A helix with glycine and alanine on its face gives a binder few side chains to hold, leaving exposed backbone and neighbouring aromatic and polar groups to work with. That was the problem at this site on a nuclear transport factor 2 family protein from Micrococcaceae.

Here is the target: MTQVPLSAAGTLPAAEHRHLIENALALYCLAMDEHDATAAGHLLTDAQLHFKDQPLQTGADAIAGFYAGAFTNPAPTRHLITNLLTQTDGPDITYRATYQRWSLAGTHPACQAIGEYRGRFTPTPERLKWTEHRILQA

And here is the starting minibinder, 65 residues long: GLTKDEKRKLKDIKKALKDFKKEFKDLVKKLKDASDDEDREDLIKQIHNAIARFLNTLIAINAEP

In silico complex, binder last:
């Protein structure tokens, strides 16, 4: 068996930062599945949100407005995150992950969308701020 | 003629516009009645926030993310 050495070439973030980022993405997916636009706005209060190439208006209310629009015809869903990659970038930590949105509306779960989330967190003395979130829907 | 998807989007846009018009009208009325500078500044921020929220809502309705 060949072991692949993990080196500083990829610049791994501190383990606690990866944990917080993974948890934040889980909370985001819960907000999506609960159709909780207010919770999404709170999570992304400090973030620049992009849908594909389009930057959105910032701030908790504006972000909640985007998700209120997205949830106009809500369906029972499960959002799954896989292949989470986190990397340091100067003072920041970037992430990318594959997401899948599954519908539970029918007799069996069905995949409705596959895409990517990419983004950035910025450490401060008090917390890890979510500063960028990009939705790259396939 | 309009497709089924176009009709749904226009219905959702119409509702979003109606909700925004009501909120905007209420905020402008409060601003006209406000005499305290701090209250007026806060109301102007609320108007800007309402506009920003409405714009993002429209983008989401059109794009169906």

The binder's second helix lay along target residues Asp61 to Ala70, its first helix reached target Thr72 and Asn73, and its tail approached target Phe51. All structures and outcomes here came from computation, not experiment. Each round was compared with the working design, the best one up to that point.

## Round 1: Position 60

Ala60→Gly likely made a better binder. Alanine had rested against target Phe66, Gly69 and Ala70, whereas glycine formed a backbone-to-backbone hydrogen bond with Ala70. Binder Ile59 and Ala63 also reached target Phe66, and binder Glu64 formed a salt bridge with target Arg101, although binder Pro65 left target Phe51. Removing the methyl probably allowed a closer approach, and glycine was kept.

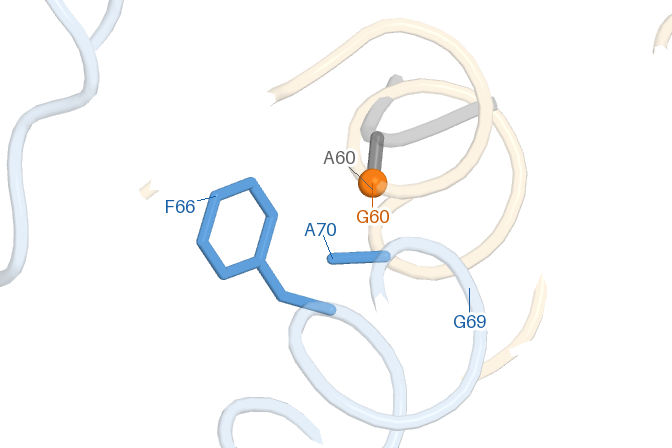
Ala60→Gly, with the old side chain in gray, the new residue in orange, and target Phe66, Gly69 and Ala70 in blue. Here and below, any dashes link polar atoms that lie close in one sampled model; the discussion ignores those that don't recur across predictions.

## Round 2: Positions 57 and 65

For Thr57→Met with Pro65→Val, the predicted change in binding was an increase. Methionine replaced a hydrogen bond to target Gly65 with packing. Valine retained proline's contacts with target Met32, Tyr67, Ala70 and His79, and added Phe66 and Phe71. Its branched hydrocarbon plausibly suited those rings, though neither substitution was tested alone. Both went forward.

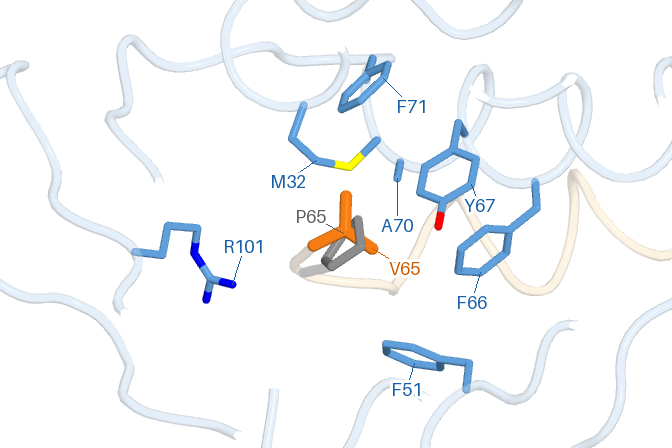
Pro65→Val among target Met32, Phe66, Tyr67, Ala70 and Phe71.

## Round 3: Position 55

With Leu55→Lys applied, binding was expected to fall sharply. The variant could not be placed reliably on the target. Leucine, on the second helix, had made no lasting target contact, so the contacts left this unexplained. The variant was dropped.

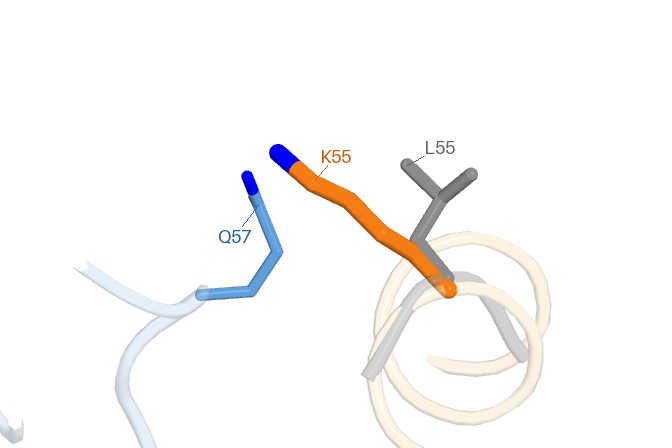
Leu55→Lys near target Gln57, overlaid on the earlier design's pose.

## Round 4: Positions 36 and 55

Asp36→Ser with Leu55→Lys likely made a far poorer binder. Neither original residue had steadily touched the target, and again no dependable arrangement emerged. Changing the binder's loop at position 36 did not rescue the lysine variant.

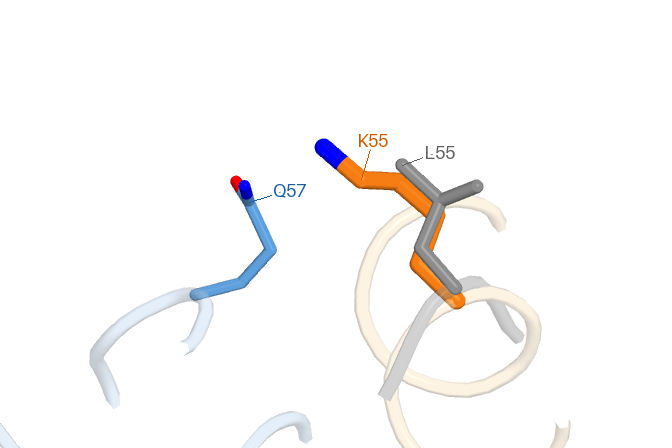
Leu55→Lys near target Gln57, with this variant superimposed on the earlier pose.

## Round 5: Positions 8 and 12

For Arg8→Val with Asp12→Tyr, predicted binding was essentially unchanged. Both first-helix positions lost touch with target Asn73, while tyrosine stayed against target Thr72 and hydrogen-bonded to its backbone. Gains and losses may have cancelled, and the working design stood.

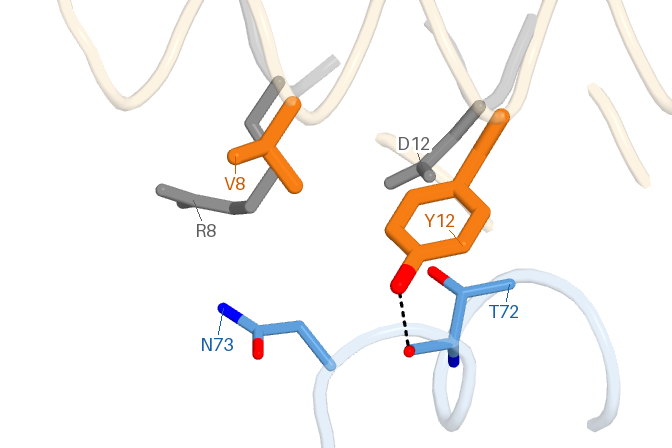
Arg8→Val and Asp12→Tyr beside target Thr72 and Asn73.

## Round 6: Positions 63 and 65

With Ala63→Pro and Val65→Phe in the tail, binding was expected to drop steeply. Proline exchanged target Phe66 for Ala70, and phenylalanine lost target Phe71 and the backbone hydrogen bond to His79. Binder Glu64's salt bridge also disappeared. A stiffer, bulkier tail may have fitted poorly, and neither substitution was kept.

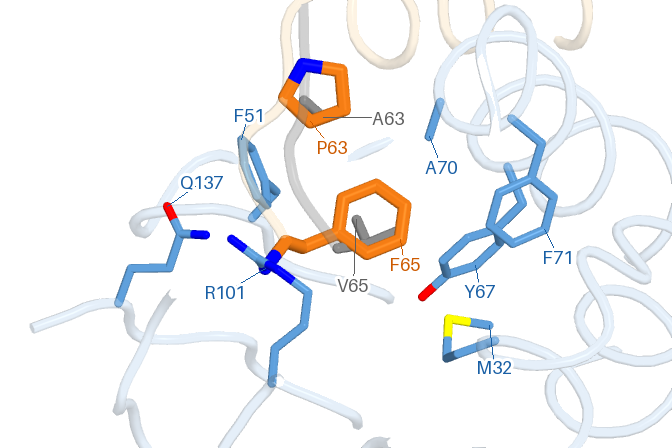
Ala63→Pro and Val65→Phe among target Met32, Phe51, Tyr67, Ala70 and Phe71.

## Round 7: Positions 12 and 55

Asp12→Ala with Leu55→Lys likely improved on the working design. Alanine kept target Thr72 but gave up the hydrogen bond to Asn73. Lysine now lay against target Gln57, and binder Arg8 gained a hydrogen bond to target Thr72.

Notice that only Ala12 separated this variant from round 3. Perhaps removing the nearby negative charge freed binder Arg8, but the contacts hardly explained so large a reversal, and whether lysine itself helped remained unknown. Both substitutions went forward.

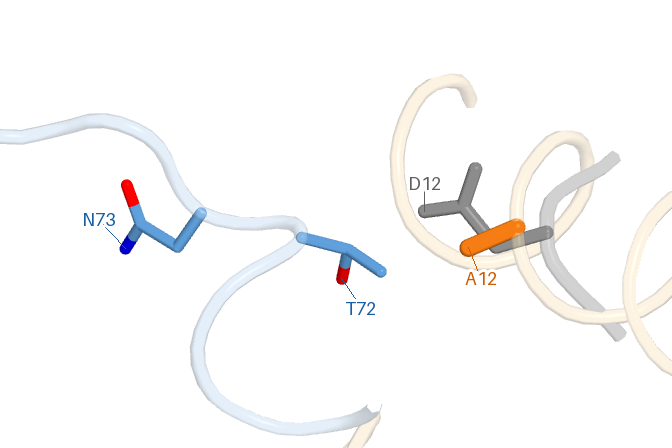
Asp12→Ala beside target Thr72 and Asn73.

## Round 8: Position 57

For Met57→Lys, the prediction was no real change in binding. Methionine had touched target Gly65, and lysine extended to Ala68 and Gly69 as well. This shallow surface apparently accepted either long, flexible side chain, and methionine stayed.

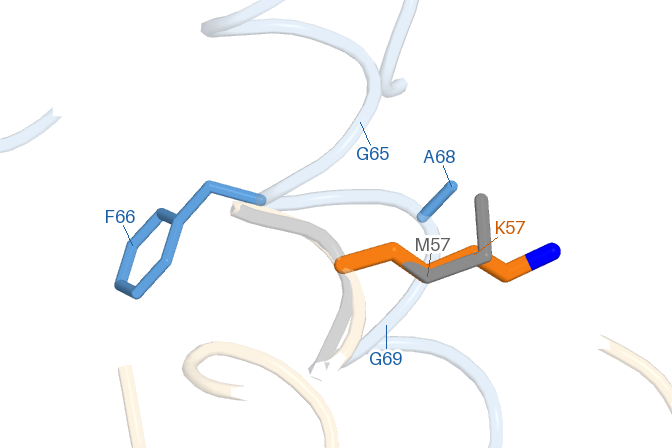
Met57→Lys beside target Gly65, Phe66, Ala68 and Gly69.

## Round 9: Positions 12 and 63

With Ala12→Thr and Ala63→Leu, binding was expected to go down. Threonine still met target Thr72, and leucine still met target Phe51 and Phe66, but binder Arg8 lost its hydrogen bond. The added bulk found no new partners and may have crowded either spot. Both alanines remained.

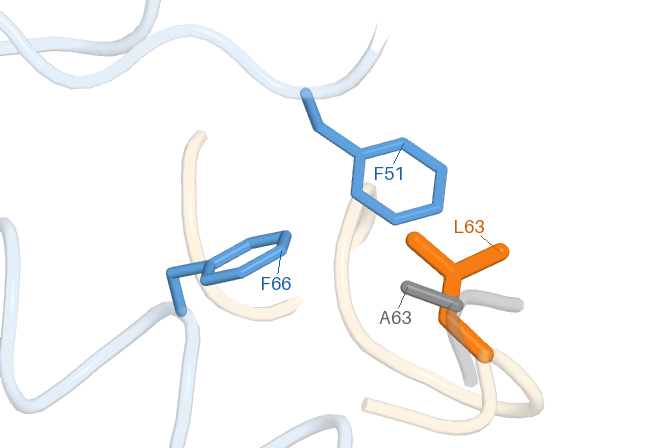
Ala63→Leu beside target Phe51 and Phe66.

## Round 10: Position 49

Asn49→Lys was likely on par with the working design. Both residues only grazed target Asp61, and no new salt bridge formed despite the opposite charges, perhaps because this position lay at the interface's edge. Asparagine stayed.

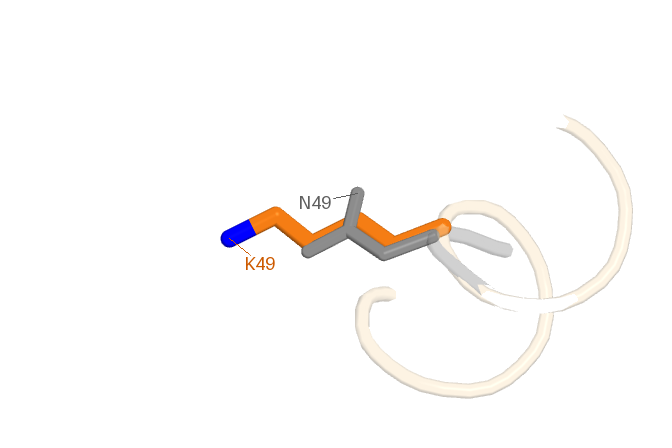
Asn49→Lys, with no target residue close enough to be drawn.

## Round 11: Positions 56 and 60

For Asn56→Ser with Gly60→Asn, the predicted change was a large decrease in binding. Binder Asn56 had hydrogen-bonded to the backbone of target Gln57 and Ala62, and the shorter serine bonded only to Ala62. Position 60 now touched target Phe66 but lost its backbone bond to Ala70. Either loss could have outweighed the contacts gained elsewhere, and the pair was discarded.

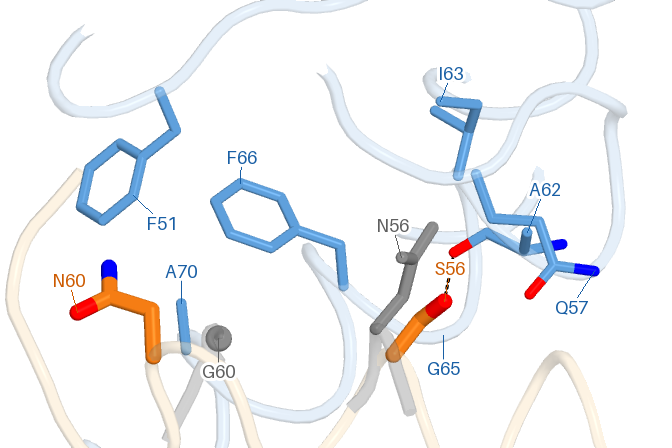
Asn56→Ser and Gly60→Asn near target Gln57, Ala62, Phe66 and Ala70.

## Round 12: Positions 56 and 64

With Asn56→Phe and Glu64→Thr, binding was expected to fall a long way. Phenylalanine added contact with target Leu56, but its ring could not replace the amide's hydrogen bonds, and binder Ile59 lost target Gln54 and Leu56. Threonine gave up the salt bridge to target Arg101 and the backbone bond to Gln137. The effects could not be separated, and neither substitution survived.

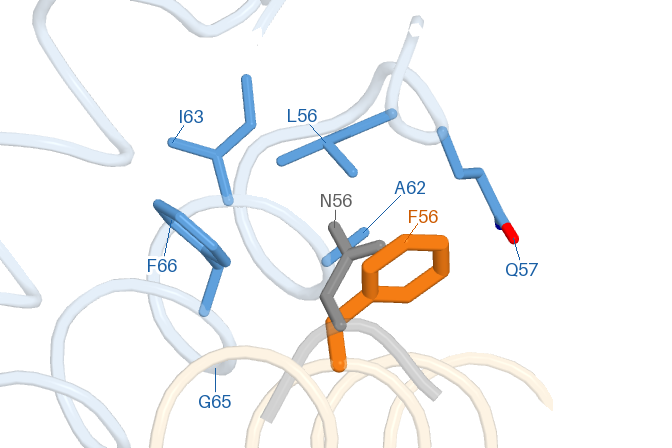
Asn56→Phe among target Leu56, Gln57, Ala62 and Phe66.

## Round 13: Positions 56 and 59

Asn56→Asp with Ile59→Glu likely gave a much poorer binder. Aspartate, lacking the amide's donor group, lost the hydrogen bond to target Ala62. Glutamate lost target Gln54 and placed a charge beside target Leu56 and Phe66. Burying carboxylates there was probably costly, and both were set aside.

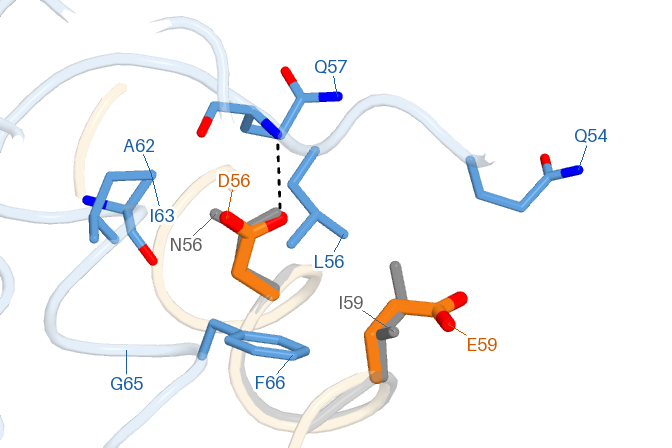
Asn56→Asp and Ile59→Glu near target Gln54, Leu56, Gln57, Ala62 and Phe66.

## Round 14: Positions 55 and 61

For Lys55→Met with Ile61→Pro, predicted binding decreased greatly. The original residues had touched target Gln57 and Gly69, respectively, but the variant had no trustworthy placement. Proline lacks a backbone amide hydrogen and may have distorted the second helix, though methionine could also have contributed. Neither was kept.

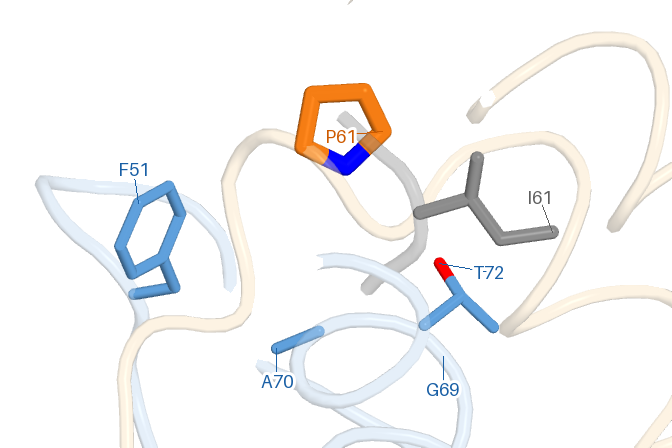
Ile61→Pro near target Phe51, Gly69, Ala70 and Thr72, overlaid on the earlier pose.

## Round 15: Positions 52 and 61

With Ala52→Gly and Ile61→Phe, binding was expected to decline. Glycine only brushed target Gln57, where alanine had nestled. Phenylalanine kept target Gly69 and reached Thr72, while binder Arg8 lost its hydrogen bond there. Either a loosened helix or an intruding ring might have been responsible, and the working design stood.

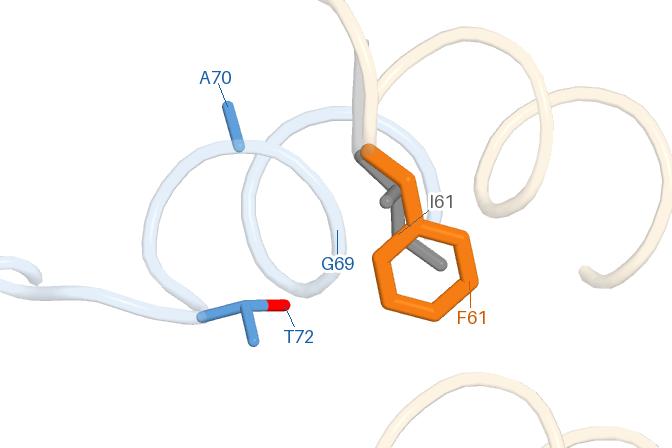
Ile61→Phe beside target Gly69, Ala70 and Thr72.

## Round 16: Position 64

Glu64→Pro likely bound about as well as the working design. The backbone hydrogen bond to target Gln137 persisted while the salt bridge to target Arg101 vanished, suggesting that this charge pair contributed little. Glutamate stayed.

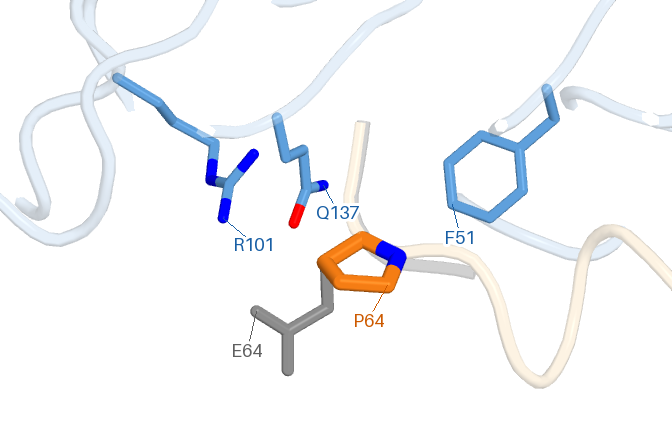
Glu64→Pro near target Phe51, Arg101 and Gln137.

## Round 17: Positions 53 and 64

For Arg53→Gln with Glu64→Gln, predicted binding stayed level. Both salt bridges went, as did the backbone bond to target Gln137, but binder Gln53 still touched target Asp61 and binder Gln64 hydrogen-bonded to target Arg101. Neutral polar contacts apparently sufficed, though neither substitution was adopted.

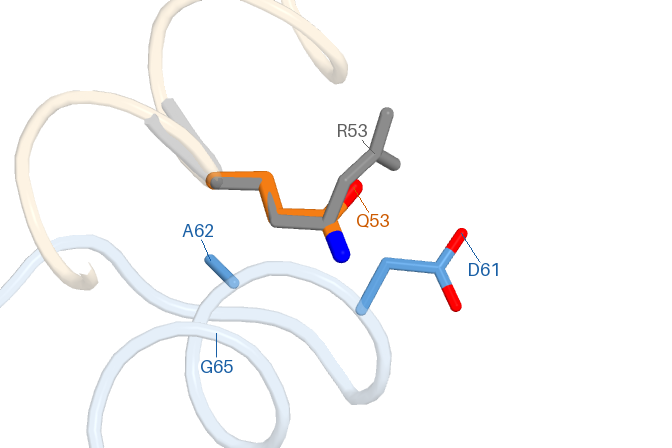
Arg53→Gln beside target Asp61, Ala62 and Gly65.

## What this target asks of a binder

The best design came from round 7 and carried Asp12→Ala, Leu55→Lys, Thr57→Met, Ala60→Gly and Pro65→Val. It had a confidently modelled interface and was predicted to bind far better than the start.

Here is its sequence: GLTKDEKRKLKAIKKALKDFKKEFKDLVKKLKDASDDEDREDLIKQIHNAIARFKNMLIGINAEV

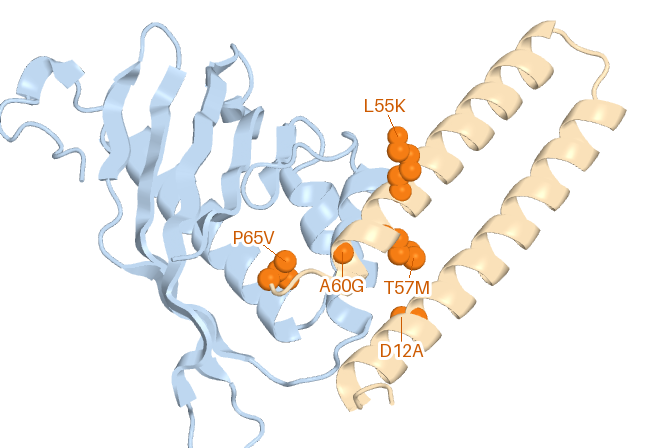
The final complex, with the target in pale blue, the binder in pale orange, and side chains changed from the start as orange spheres.

The predictions favored a close fit to the target's backbone, with binder Gly60 against target Ala70 and binder Asn56 bonding to target Gln57 and Ala62. Around target Phe66, they favored modest nonpolar side chains: binder Ile59, Ala63 and Val65. Among these positions only Gly60 was tested alone, so the other preferences were less certain. Binder Lys55 was favored only alongside Ala12, while binder positions 49, 53, 57 and 64 tolerated changes in charge.

The predictions argued against pairs of substitutions that enlarged the binder's tail, replaced Asn56, brought acids against target Phe66, or put glycine at binder position 52 or proline at 61. On this surface, they favored compact side chains and backbone hydrogen bonds over added bulk.